# Shaping a minibinder for a Luteitalea cupin domain

The surface this binder covers is a mix of strands and loops on a cupin domain-containing protein from Luteitalea sp. The strands carry both charged and nonpolar side chains, while a long loop near the end of the chain presents prolines, isoleucines and a glutamine.

Target sequence: MTIIEPYRQFADARGRMLGVINQGQWEEINFVETAAGQVRGGHFHRETRELFLIISGDIRVRIARDGVESQHDFGPGSVFVIEPGEAHWFESLTPCTWINVLSKRIDQASPDIVPVSAAPAA

Starting minibinder, 76 residues: SFRSPAEREAAIERLFREYPEMRRLYERAGEGGDRAENLRAAIEYFPRFFKENPGSEYIEAAKAAHQEMLNSYDIV

The predicted pose of the binder on its target:
Amino acid sequence: MTIIEPYRQFADARGRMLGVINQGQWEEINFVETAAGQVRGGHFHRETRELFLIISGDIRVRIARDGVESQHDFGPGSVFVIEPGEAHWFESLTPCTWINVLSKRIDQASPDIVPVSAAPAA
Amino acid sequence: SFRSPAEREAAIERLFREYPEMRRLYERAGEGGDRAENLRAAIEYFPRFFKENPGSEYIEAAKAAHQEMLNSYDIV
């Protein structure tokens, strides 16, 4: 998992601007709302990278790859990338809103999805 | 593809009458159980159907049902 520093961050009396991503190729964007206590994910992708922007709420992200596990807590304004091969789970500690962006769209004829059976233990 | 949610629902119901295995896979997505195994079964069955039946009158309904299942399995 790669934590992204915004390429642009600016604030004035009108509010703020956050430049999330200005490089790479992206084919799918999703707006997601998740209720507190819910968990999403439980898979990895063989070829697809996913970028996440957390808009509101607090989220716990668990990652597993090749027997190596990690856990990360993110809040509003956080940007991170889930790399191919990284199994991932997202637990909403509060009500959450985020955007995610995929480097390849999910193709129903050949979906780039590999299910995994269980989240890593805490 | 569909002009309304009602038209899509009717098309999916016709699909399920012709393909009961698709109904079973679709209903398992809502019932819990082993999410990984259920997702694995769906992503094996539906792509195979699309490949083997490209001219089927049920293609659009099958794509719609499969997309609803993928959404429920948090494919993001």

All structures and binding effects here are computed, and only experiments could confirm them. Each round makes a change to the incumbent, the best design so far.

## Round 1: H66Y

Binder H66, in helix 4, rests against target Q108 and hydrogen-bonds to it. What happens with the larger ring of tyrosine?

Prediction: Binding is expected to stay about the same, so H66 remains. Tyrosine still touches Q108 and bonds to its backbone. Binder L70 gains contact with Q108 while F50 and K63 lose theirs, so the shifts may cancel out.

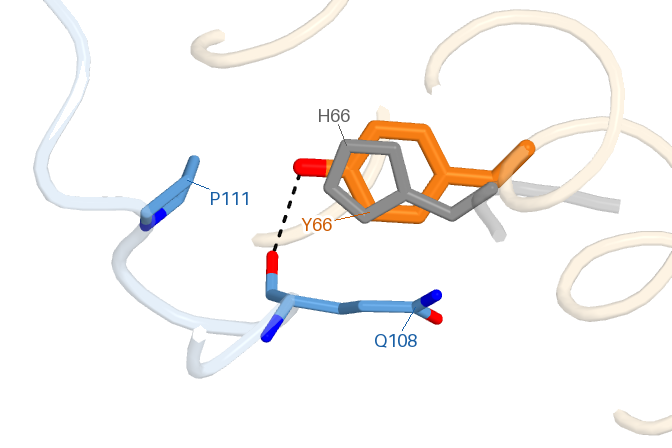
H66Y beside target Q108 and P111, with the old side chain gray, the new one orange and target residues blue. Only one of the repeated predictions is pictured each time, with dashes for its possible hydrogen bonds; the text follows the consensus of the predictions, so the two can differ.

## Round 2: I75L

In the binder's tail, I75 nestles against target I106 and I113. Can its isomer leucine stand in?

Prediction: The swap is predicted to diminish binding sharply and is discarded. The variant cannot be placed reliably on the target. Leucine branches farther from the backbone, which suggests that shape matters here as well as hydrophobicity.

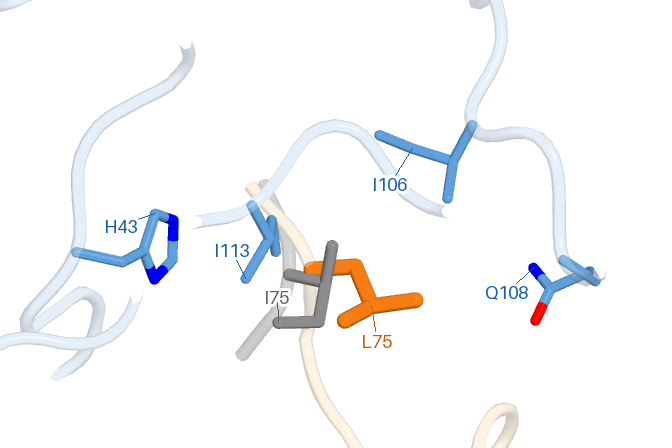
I75L with target H43, I106, Q108 and I113.

## Round 3: I75M

How does flexible, unbranched methionine fare where binder I75 meets target I106 and I113?

Prediction: Methionine, too, is predicted to diminish binding greatly, and I75 stays. No dependable bound arrangement emerges. The stiffer isoleucine may fit its nonpolar partners with less loss of freedom.

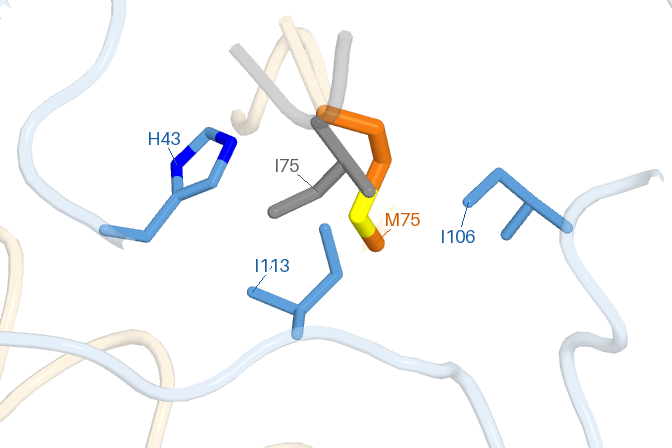
I75M with target H43, I106 and I113.

## Round 4: P47E

Binder P47, in helix 3, lies against target A109. What does a negatively charged glutamate do here?

Prediction: Modelled binding is much diminished, so proline stays. The binder's position becomes uncertain. A charge probably suits alanine's methyl group poorly, and removing proline could also reshape the helix.

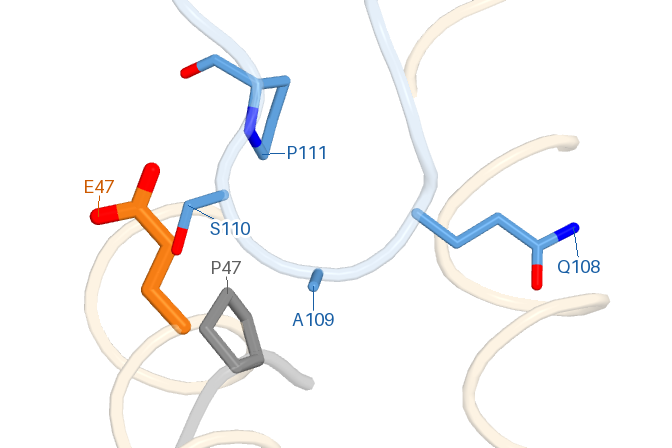
P47E near target Q108, A109, S110 and P111.

## Round 5: F50H

Farther along binder helix 3, F50 leans on target Q108. What if its ring becomes the smaller, more polar histidine?

Prediction: This change is predicted to diminish binding and is dropped. With no trustworthy model of the complex, one can only infer that phenylalanine's broad face covers the target loop better.

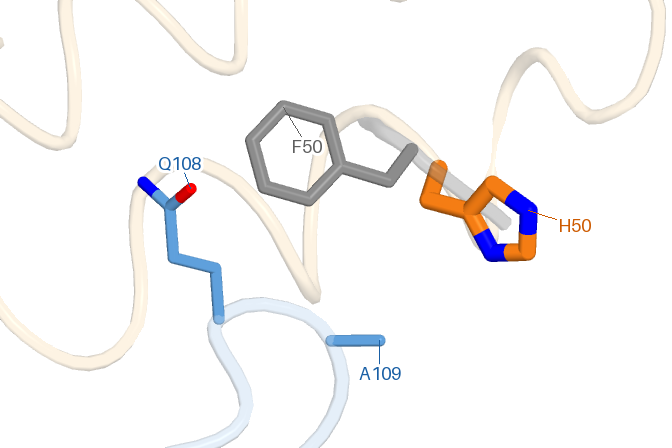
F50H beside target Q108 and A109.

## Round 6: V76W

The binder's terminal residue, V76, touches target N100 and makes a backbone hydrogen bond to target H88. How does the site respond to a bulky tryptophan?

Prediction: Tryptophan is predicted to boost binding, and V76W enters the incumbent. It contacts target V32, R40 and I106, and its backbone bonds to N100. The large ring probably fills space that valine leaves empty. Elsewhere, binder L39 reaches target I113 and binder D74 bonds to the backbone of target G41, though binder Q67 loses its bond to Q108.

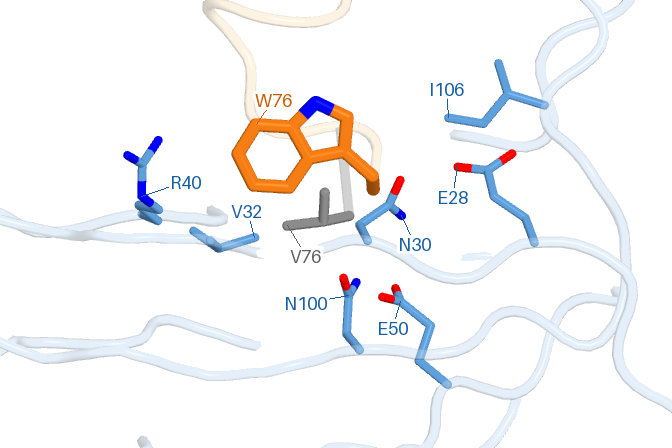
V76W among target residues including V32, R40, N100 and I106.

## Round 7: I75L

Binder I75 still sits against target I106 and I113. How does leucine do with W76 next door?

Prediction: Leucine is again predicted to diminish binding, though less severely, and is not kept. It touches the same isoleucines, but binder W76 trades its backbone bond to target N100 for one to H43, and binder L39 loses target I113. The altered branching appears to shift the tail.

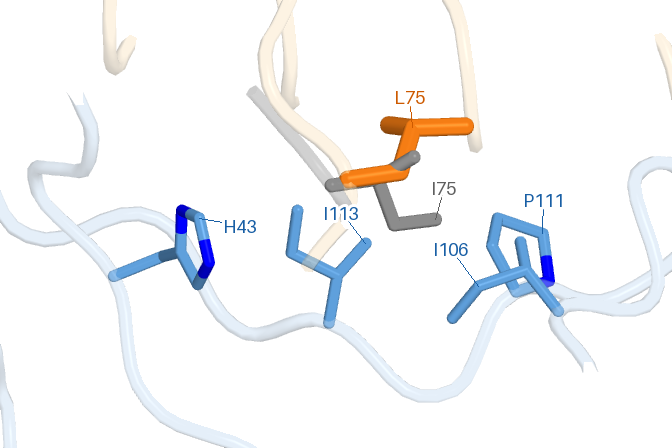
I75L with target H43, I106, P111 and I113.

## Round 8: R35L

From binder helix 3, R35 hydrogen-bonds to the backbone of target G41. What follows when leucine replaces it?

Prediction: Computed binding diminishes steeply, so R35 is retained. The variant has no well-defined place on the target. Leucine's short, nonpolar side chain cannot donate that hydrogen bond, a plausible cause.

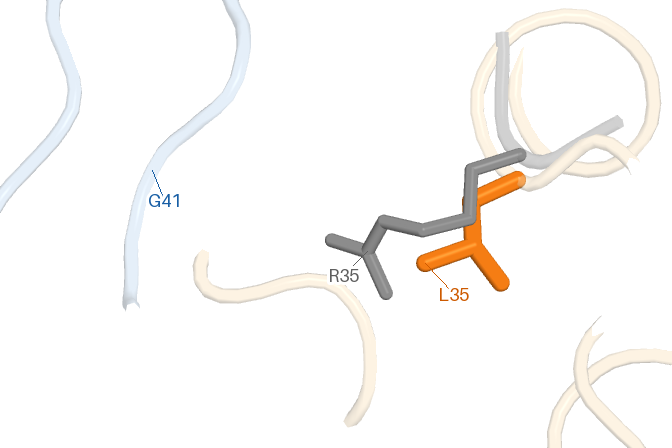
R35L near target G41.

## Round 9: A29S

Binder A29, in helix 2, has no lasting contact with the target. Does serine's added hydroxyl matter?

Prediction: Serine is predicted to boost binding, making A29S+V76W the incumbent. It has no consistent target partner either, and binder A36 loses touch with target V116. The contacts do not explain the gain.

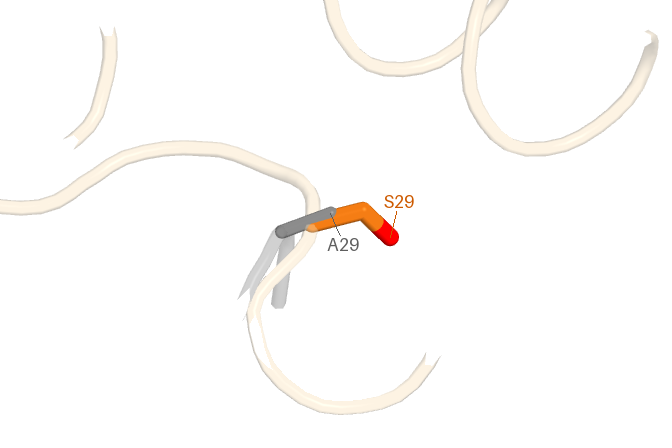
A29S, with no target residue near enough to be drawn.

## Round 10: R40F

The binder's own R40, in helix 3, lies along target P115 and hydrogen-bonds to its backbone. Aromatic rings often stack on proline, so how does phenylalanine do?

Prediction: It is predicted to diminish binding heavily, and arginine stays. How this variant would sit is unclear. A rigid ring may be unable to match arginine's flexible reach and polar tip.

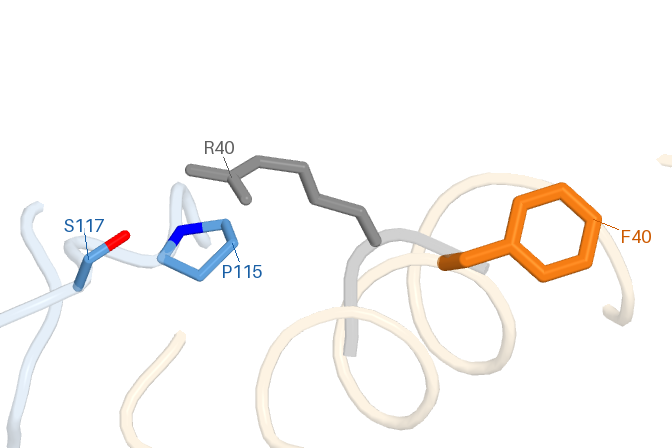
R40F, laid onto the earlier design's pose, near target P115 and S117.

## Round 11: P47S

Binder P47 now touches both A109 and P111 on the target. What about serine, which is smaller than glutamate and uncharged?

Prediction: Serine also greatly diminishes predicted binding and is set aside. Again no reliable complex emerges. Since both replacements suffer, charge alone is an unlikely explanation; proline's nonpolar ring or its hold on the backbone fits better.

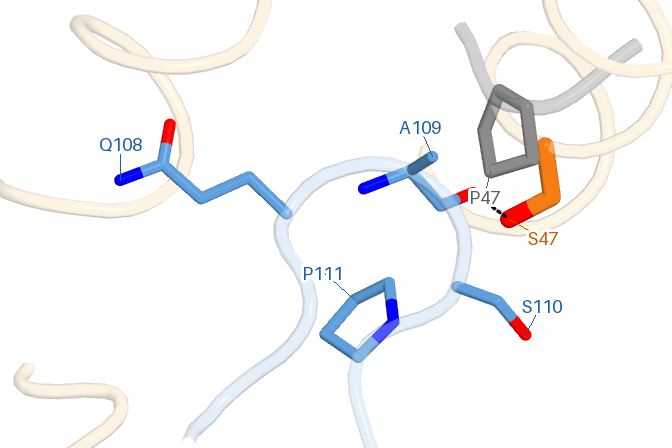
P47S near target Q108, A109, S110 and P111.

## Round 12: I43V

In binder helix 3, I43 presses against target P111 and I113. What is the effect of trimming it by one carbon, to valine?

Prediction: The trim is predicted to diminish binding markedly, so I43 remains. Valine keeps P111 but misses I113. Binder R40 also loses its bond to target P115, and binder W76 its contact with target I106, suggesting that a small gap loosens the wider interface.

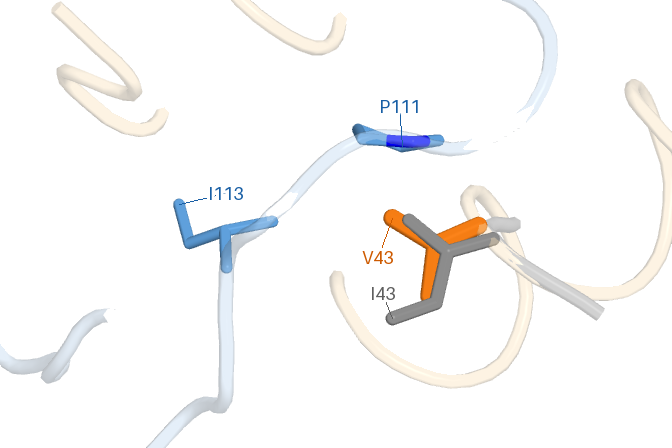
I43V beside target P111 and I113.

## Round 13: W76V

Binder W76 contacts target V32, R40 and I106, with a backbone bond to N100. With S29 in place, what does returning to valine do?

Prediction: Expected binding is strongly diminished, and W76 stays. Valine touches target N100 and L102 and bonds through its backbone to H43, but gives up tryptophan's packing partners. This supports the idea that the site needs filling.

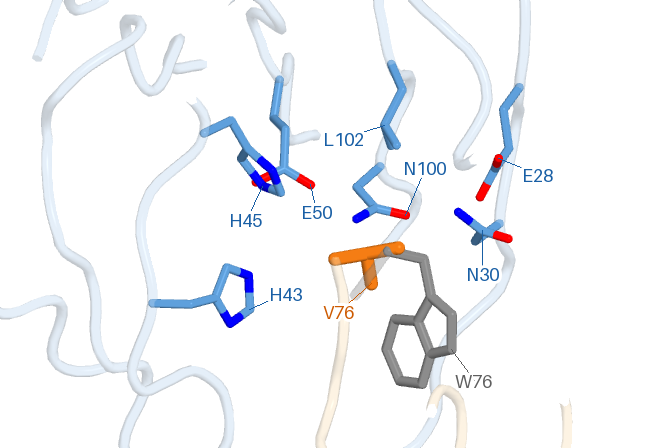
W76V among target residues including H43, N100 and L102.

## Round 14: W76Y

Can another aromatic residue, tyrosine, take the place of binder W76 against target V32, R40 and I106?

Prediction: Tyrosine is predicted to diminish binding by a wide margin, so the incumbent holds. It touches V32 and hydrogen-bonds to target R40, but lacks the I106 contact and the N100 bond. Binder L39 and I43 also lose target I113. Tryptophan's size and shape seem to count for more than aromaticity alone.

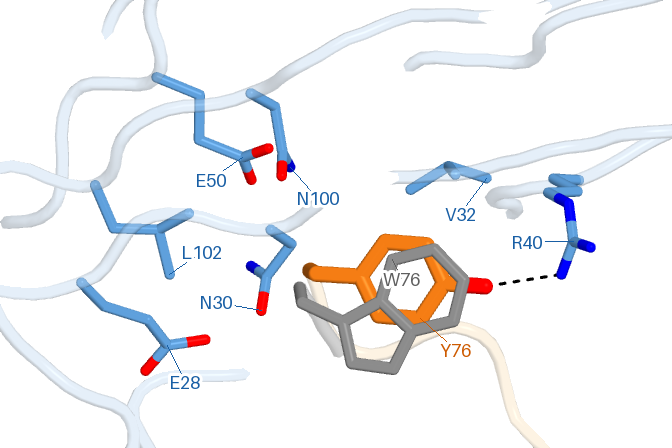
W76Y among target residues including V32, R40 and N100.

## Round 15: H66Y

Binder H66 rests on target Q108 and bonds to its backbone. How does tyrosine compare now that the incumbent carries A29S+V76W?

Prediction: This time it is predicted to diminish binding, and histidine is kept. The Q108 contacts survive, but binder I43, L70 and W76 lose target I113, P111 and I106, respectively. The larger ring may nudge the binder in a way that the starting design absorbs more easily.

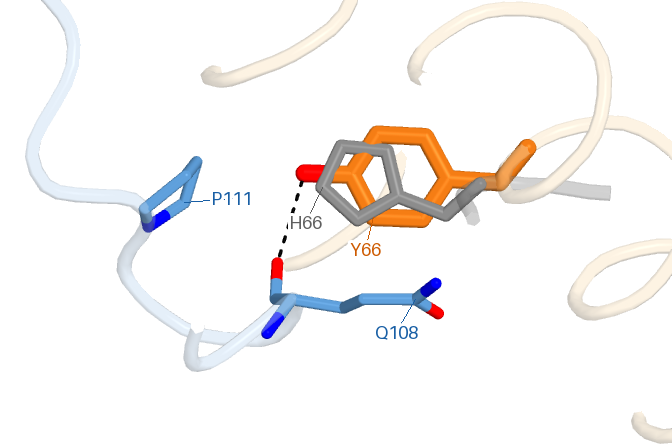
H66Y beside target Q108 and P111.

## Round 16: Q67L

Binder Q67, in helix 4, touches target Q108 without a hydrogen bond. What comes of making it a nonpolar leucine?

Prediction: Leucine is predicted to boost binding, and Q67L is carried forward. It keeps the Q108 contact, perhaps suiting the carbon stem of that side chain. Binder W76 gains target L102, while binder R40 loses its bond to target P115 and binder P47 its contact with target A109.

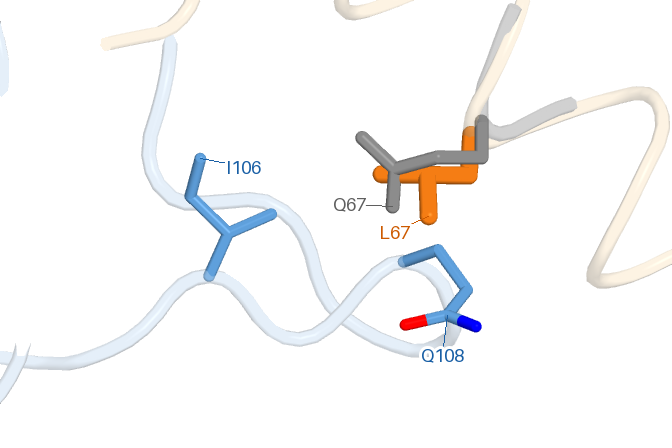
Q67L near target I106 and Q108.

## What this target wants

The best design is A29S+Q67L+V76W, a combination predicted to boost binding greatly over the start, with a confidently modelled interface.

Final sequence: SFRSPAEREAAIERLFREYPEMRRLYERSGEGGDRAENLRAAIEYFPRFFKENPGSEYIEAAKAAHLEMLNSYDIW

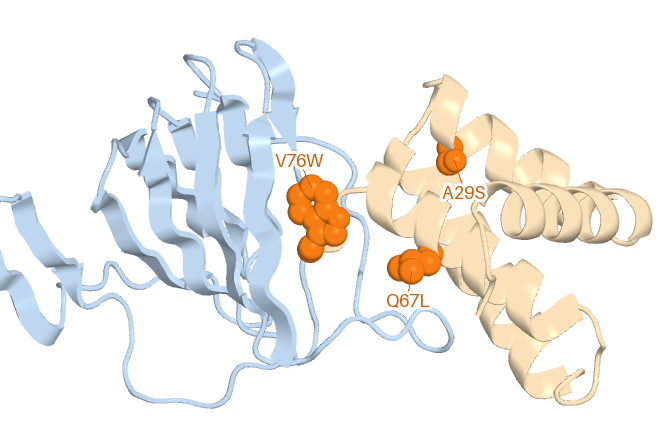
The final complex, with the target pale blue, the binder pale orange and the side chains of A29S+Q67L+V76W as orange spheres.

The predictions favor a tail anchored against the target's strands. Tryptophan at binder position 76 covers target V32, R40, L102 and I106. Beside it, isoleucine at 75 meets target I106, P111 and I113, and binder D74, never varied, forms a salt bridge with target R40.

Along the target loop from Q108 to P115, they favor mostly nonpolar binder side chains: isoleucine at 43, phenylalanine at 50 and leucine at 67, alongside the untested L39 and L70. Histidine at 66 supplies a hydrogen bond to the target backbone, and arginine at binder position 40 lies against P115. Binder R35 and P47 also look worth keeping, although neither is among the final contacts, and S29 is favored for reasons unknown.

They argue against smaller residues at binder positions 43 and 76, polar ones at 47 and 50, leucine or methionine at 75, tyrosine at 66, and nonpolar replacements for the arginines at 35 and 40. On this surface, even a close chemical relative can diminish predicted binding.